# Tuning a nanobody against a Rid family hydrolase

The surface this nanobody covered on its target, a Rid family hydrolase from Maricaulaceae, consisted mainly of a helix, a neighbouring β-strand and the loop between them.

Target sequence: MKEGPHIWVSGTVAVGEDGQPFAPGDMEAQTRRCLEIIEAALKKLGADMRHVRRTRVFVTDMSAEAQAAFARAHSAVFGDCPPASALYGISALAGPDFLVEVEADAYLAADA

Starting nanobody: QVQLVESGGGLVQAGGSLRLSCAASESLSDNWEVGWFRQAPGPEREFVATINWSGDSTYYRNSVKGRFTISRDNAKNTVYLQMNNMKPEDTAVYYCAAFYFGSGRAREFRFYWGQGTQVTVSS

Predicted starting complex, target first:
Amino acid sequence: MKEGPHIWVSGTVAVGEDGQPFAPGDMEAQTRRCLEIIEAALKKLGADMRHVRRTRVFVTDMSAEAQAAFARAHSAVFGDCPPASALYGISALAGPDFLVEVEADAYLAADA
Amino acid sequence: QVQLVESGGGLVQAGGSLRLSCAASESLSDNWEVGWFRQAPGPEREFVATINWSGDSTYYRNSVKGRFTISRDNAKNTVYLQMNNMKPEDTAVYYCAAFYFGSGRAREFRFYWGQGTQVTVSS
Repeated sequence: MKEGPHIWVSGTVAVGEDGQPFAPGDMEAQTRRCLEIIEAALKKLGADMRHVRRTRVFVTDMSAEAQAAFARAHSAVFGDCPPASALYGISALAGPDFLVEVEADAYLAADA
Repeated sequence: QVQLVESGGGLVQAGGSLRLSCAASESLSDNWEVGWFRQAPGPEREFVATINWSGDSTYYRNSVKGRFTISRDNAKNTVYLQMNNMKPEDTAVYYCAAFYFGSGRAREFRFYWGQGTQVTVSS
């Protein structure tokens, strides 16, 4: 959804191209997949990942290993353009094979 | 805001060893994890190794297991990467990374990179 320069991307889970959960059990791969889907949505609106100002990340596993796996994917995608980010532990997502859900807020100035 | 400074890069012959260091500008605590990534000519940085603050949990990329060892010296706020039996494929700019996880219910996540240090392995 876009209103003026503001873009809101709803919660995104790691759905594969076949409509099935992508890489079950793999937090790092699922986080990267969520971010790929978000990037595709932003590009349809003329934006990209550099315009993301905030991510909220919901995970079903708050173990040190799962947090590190999330961090490896998220930091690689955003590189030198870090958004404000937060990680939330929750009990469940849309299905048992989804480990992570990401929502993103972006800002696209008219002359970006 | 934490600053990370890598050192120890350089030229080494295949089969040789190098030790990289990453000094943090301030004391890190158990809310932090530190690691190494590398970037060869090409688009993205790839994960190499991570270590948690207590030093009892390490994780390695498969291609470096058995050759690379990550360690830390908390008194010096420094993390090391010992690279043994190096191969030309290990040639890259190596970046130190630090991940911060906040203590609240909504864990703030922040990440930081060093400026990188070049490692070149000659055949």

In the starting model, CDR3 paired its backbone with target strand residues S85 and L87 and laid several phenylalanines along the helix. Framework residues met target R32, R72, S75 and G79.

All structures and binding effects here were computed rather than measured, however believable they seem. Each trial was built on the best design so far, called the template, and compared with it. Substitutions always refer to the binder.

## 1. F99→I + E108→Q

Predicted binding was much weaker, and the template stayed as it was. In CDR3, F99 had rested against target A71, R72 and S75, while E108 only grazed target S85 and A86. The variant could not be placed reliably, so its contacts offered no way to assign blame.

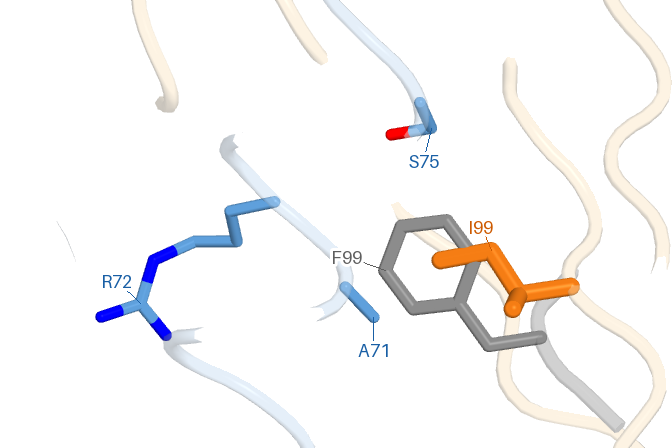
F99→I beside target A71, R72 and S75, with the old side chain gray, the new one orange and target residues blue. In every panel, a dashed line is a polar contact in that particular model; the description keeps to bonds found in a majority of the models.

## 2. T50→D + R105→F

This pair was predicted to be beneficial and was carried forward. T50 in CDR2 had hardly reached target R72, whereas D50 formed a salt bridge with it. In CDR3, R105 had skimmed target L87 and Y88, and F105 settled against Y88. Charge pairing and aromatic packing were both plausible contributors, but the trial did not separate them.

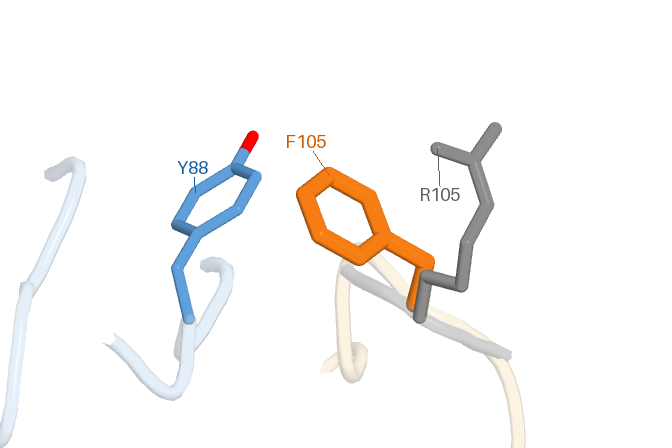
R105→F beside target Y88.

## 3. F99→L + R107→N

The result was a large predicted loss, and neither substitution was kept. F99 had contacted target A71 and S75. R107 in CDR3 had lain against target M62, hydrogen-bonded to Q67 and paired backbones with L87. Asparagine may have been too short to do all this, although no dependable pose emerged and L99 could also have been responsible.

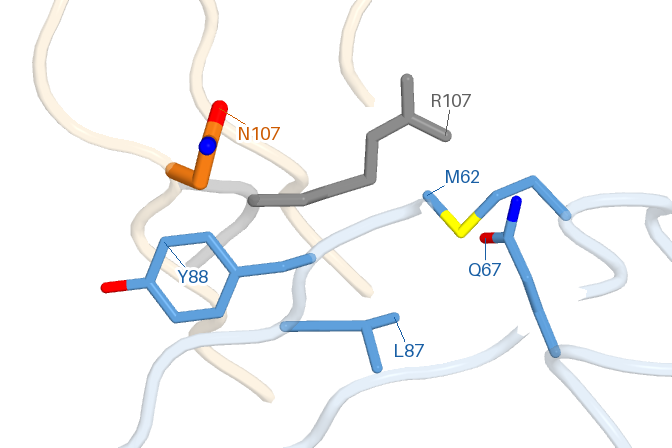
R107→N with target M62, Q67, L87 and Y88.

## 4. F109→L

This substitution scored far below the template and was dropped. F109 in CDR3 had nestled among target F70, A71, H74 and S85, with a backbone hydrogen bond to S85. The leucine variant had no trustworthy pose. Since leucine is also hydrophobic, the site probably depended on the size and flat shape of the ring.

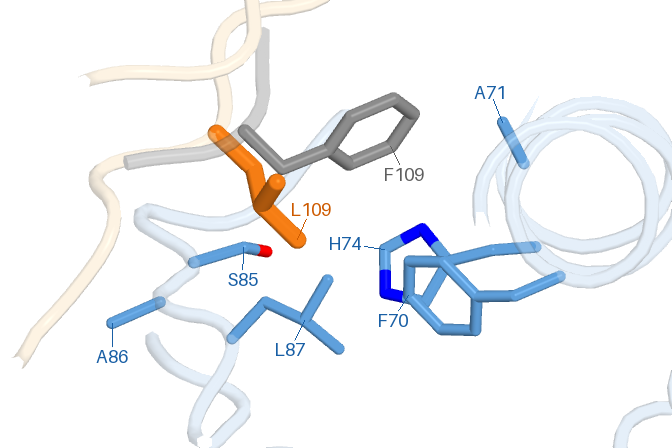
F109→L among target F70, A71, H74, S85, A86 and L87.

## 5. W53→H + A106→V

Predicted binding was improved, and both substitutions entered the template. Position 53 in CDR2 made no lasting target contact with either side chain. In CDR3, V106 lay against target Y88 as alanine had, perhaps covering the ring better. Its neighbour R107 gained a hydrogen bond to the backbone of target M62 and lost its packing against L87. The contacts pointed toward valine, but a contribution from H53 could not be excluded.

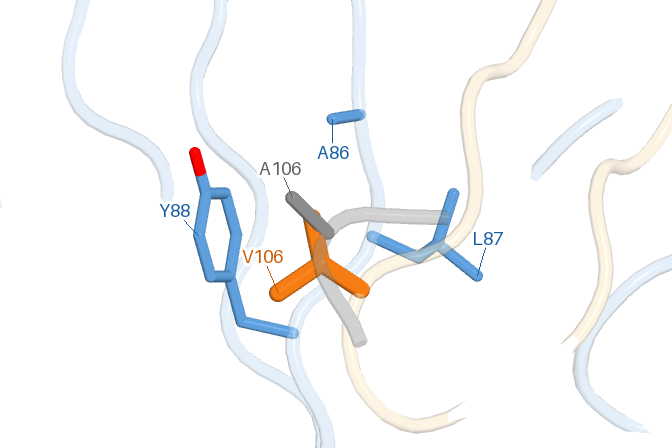
A106→V beside target A86, L87 and Y88.

## 6. F105→I + F111→D

The pair was predicted to be strongly deleterious and was discarded. By now F105 only brushed target M62, L87, Y88 and G89, while F111 in CDR3 covered target S75 and P82. A short, charged aspartate might have been costly to bury there, but without a reliable pose this remained a guess.

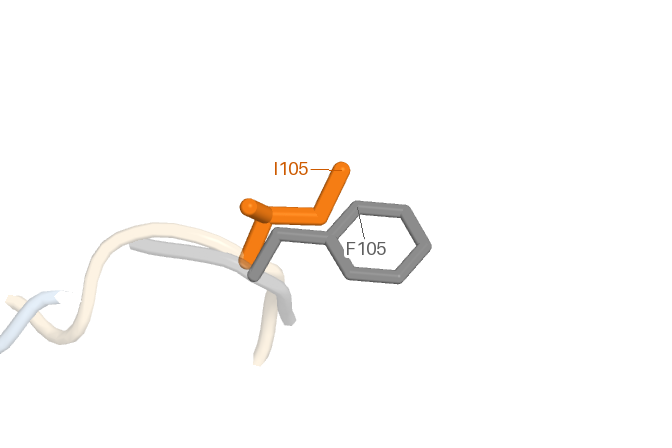
F105→I, with the variant laid onto the earlier design's pose and no target residue close enough to draw.

## 7. E108→R

Predicted binding was essentially unchanged, so E108 stayed. Both side chains made only glancing contact with target S85 and A86. Tolerance of a full charge reversal suggested that this side chain contributed little, even though both its neighbours were bonded to the target strand.

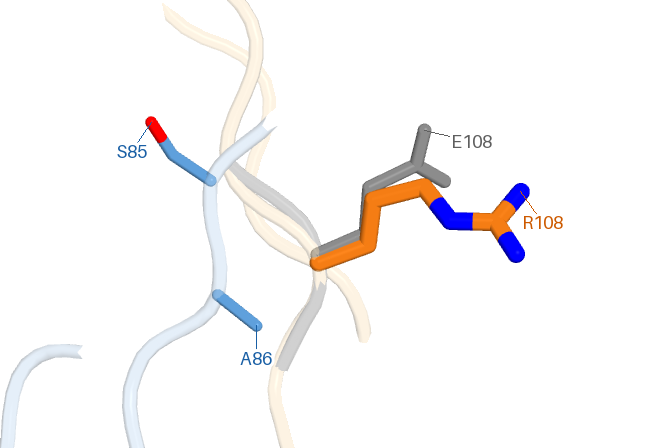
E108→R beside target S85 and A86.

## 8. F101→L + V106→Y

Predicted binding was sharply reduced, and the template was retained. F101 in CDR3 had bridged helix and strand through target Q67, F70, A71 and L87, and V106 had leaned on target Y88. The model found no convincing placement for the variant. Leucine may have underfilled one site, or tyrosine may have crowded the other.

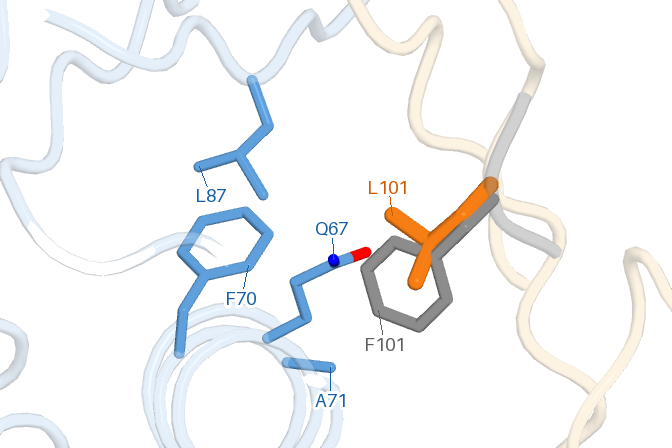
F101→L among target Q67, F70, A71 and L87.

## 9. F111→Q

This substitution was predicted to be neutral and was not adopted. Glutamine kept the packing against target S75 and P82, so a ring appeared unnecessary. Elsewhere, binder E33, F37 and R45 gained contacts with target A68, S75 and G79, respectively. Binder F101 lost touch with target A71, and W113 lost its hydrogen bond to the backbone of target G79. These shifts may have cancelled out.

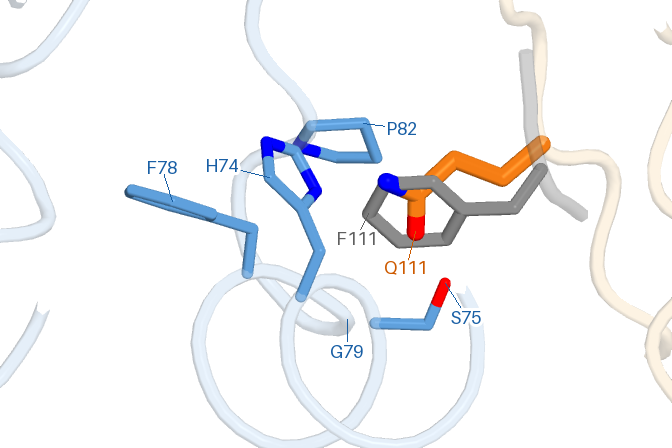
F111→Q with target H74, S75, F78, G79 and P82.

## 10. F111→Y

Tyrosine scored about level with the template, which kept F111. Y111 preserved the contacts with target S75 and P82 and added a hydrogen bond to the backbone of G79. A new hydrogen bond often just replaces one to water, which could explain the lack of benefit.

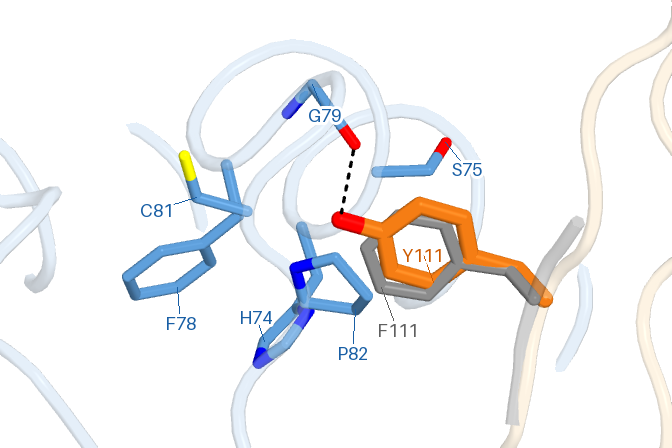
F111→Y with target H74, S75, F78, G79, C81 and P82.

## 11. D50→F

A large predicted loss followed, and D50 was retained. Phenylalanine gave up the salt bridge with target R72 and rested on target A68 instead. Contact with a small alanine was apparently poor compensation for the charge pair, and the extra bulk may also have fitted badly.

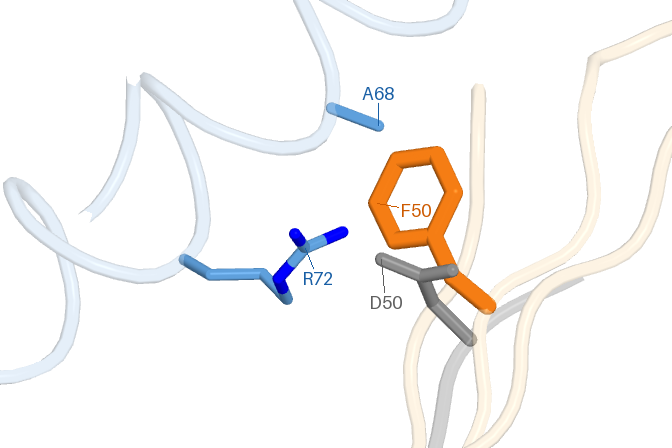
D50→F beside target A68 and R72.

## 12. V106→T

Predicted binding was weaker, so valine stayed. Threonine has nearly the same shape but replaces a methyl with a hydroxyl, and it held no stable contact with target Y88. Binder R107 now lay against Y88 and lost its hydrogen bonds to target Q67 and the M62 backbone, while F101 lost contact with target F70. A small nonpolar residue here seemed to help seat the surrounding loop.

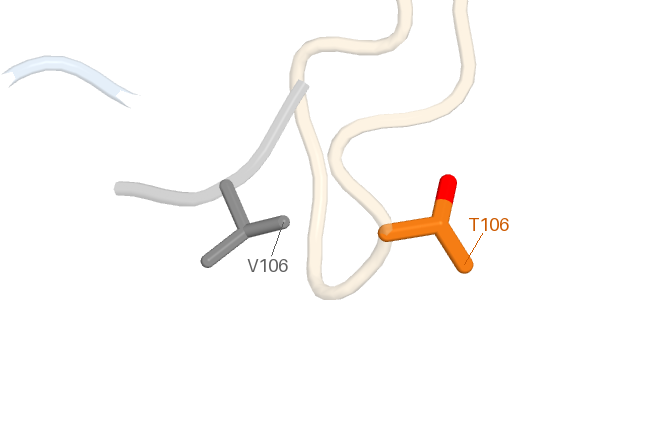
V106→T, with the old binder laid onto the new pose and no target residue close enough to draw.

## 13. F101→Y + E108→N

This variant scored far below the template and was set aside. Y101 kept target Q67 and A71 but lost F70 and L87, and the salt bridge between framework E44 and target R32 disappeared. N108, like glutamate, scarcely met target S85 and A86. Given the neutral E108→R result, the likelier cause was the tyrosine hydroxyl entering a largely nonpolar site.

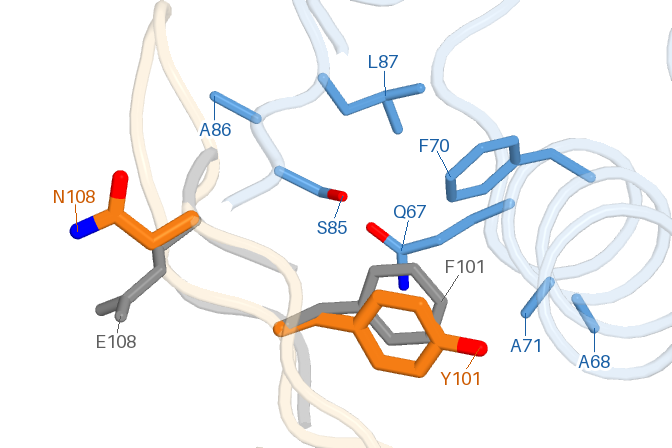
F101→Y + E108→N with target Q67, A68, F70, A71, S85, A86 and L87.

## 14. F99→M

Methionine gave a predicted gain and joined the template. It touched target A71 and S75 more lightly than phenylalanine had, while framework F37 gained contact with S75. The contacts did not fully explain the gain. Possibly a flexible, unbranched chain let the framework settle against the helix, whereas the branched isoleucine and leucine, tested only in pairs, may have fitted less easily.

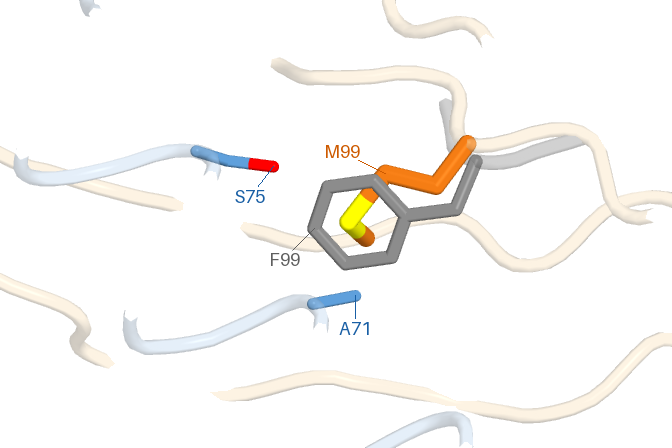
F99→M beside target A71 and S75.

## 15. D50→N + R107→K

These conservative substitutions were predicted to be deleterious and were not kept. Uncharged N50 lost the salt bridge and only grazed target A68 and R72. K107 lay against target M62 and Q67 and still paired backbones with L87, but lacked arginine's hydrogen bonds to Q67 and the M62 backbone. Either loss could have accounted for the result.

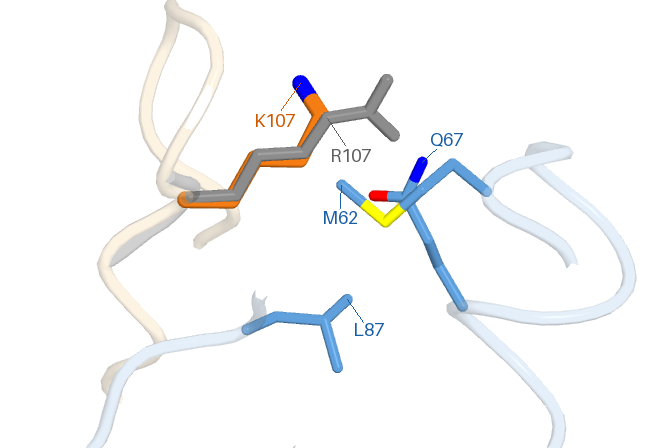
R107→K with target M62, Q67 and L87.

## 16. F101→L + R107→K

Predicted binding was greatly reduced, leaving the template in place. L101 reached target Q67 and L87 but no longer F70 or A71. K107 contacted target M62 and L87 and kept the backbone pairing, again without arginine's other hydrogen bonds. Binder M99 gained packing against target A71, while F37 lost target S75. The drop exceeded that in trial 15, which shared K107, suggesting that the F101 ring mattered.

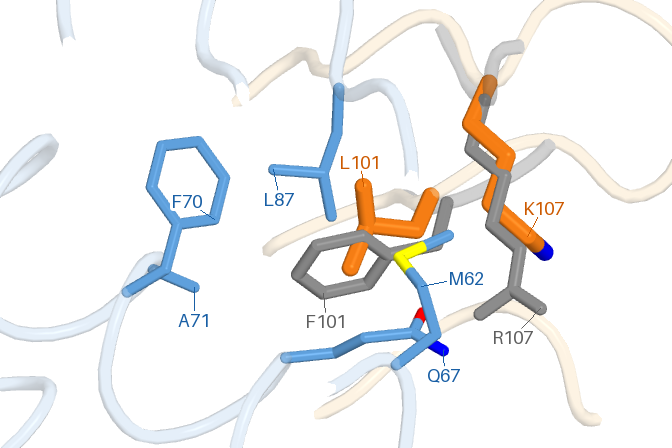
F101→L + R107→K with target M62, Q67, F70, A71 and L87.

## What this target wants from a binder

The best design came from trial 14 and carried T50→D + W53→H + F99→M + R105→F + A106→V. Its predicted binding was far stronger than that of the starting nanobody, with moderate confidence in the modelled interface.

Final nanobody: QVQLVESGGGLVQAGGSLRLSCAASESLSDNWEVGWFRQAPGPEREFVADINHSGDSTYYRNSVKGRFTISRDNAKNTVYLQMNNMKPEDTAVYYCAAMYFGSGFVREFRFYWGQGTQVTVSS

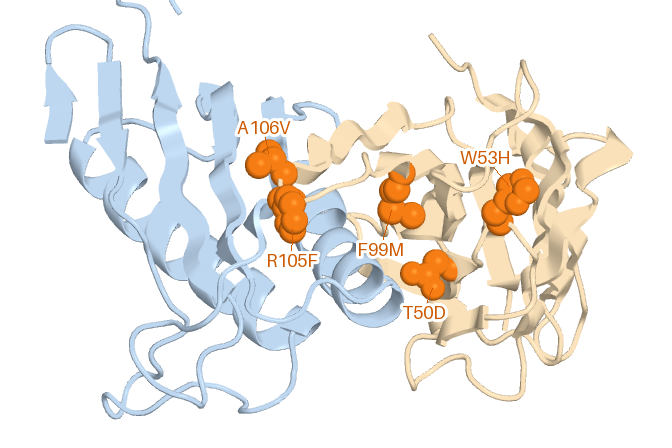
The final complex, with the target pale blue, the binder pale orange and side chains that differ from the start as orange spheres.

The predictions favored phenylalanines at binder positions 101 and 109, between the target's helix and strand, along with CDR3 backbone pairing to target S85 and L87. They also favored arginine at 107 for hydrogen bonds to target M62 and Q67, aspartate at 50 opposite target R72, a small nonpolar valine at 106 against target Y88, and flexible methionine at 99. Binder F37, E44, F47, Y59 and W113 also lined the interface but were never varied.

Position 108 tolerated arginine, and 111 tolerated glutamine or tyrosine, without predicted benefit. The clearest things to avoid were leucine at 109, phenylalanine at 50 and polar threonine at 106. Paired substitutions also argued, less directly, against altering F101, shortening R107, or placing a branched residue at 99 or aspartate at 111.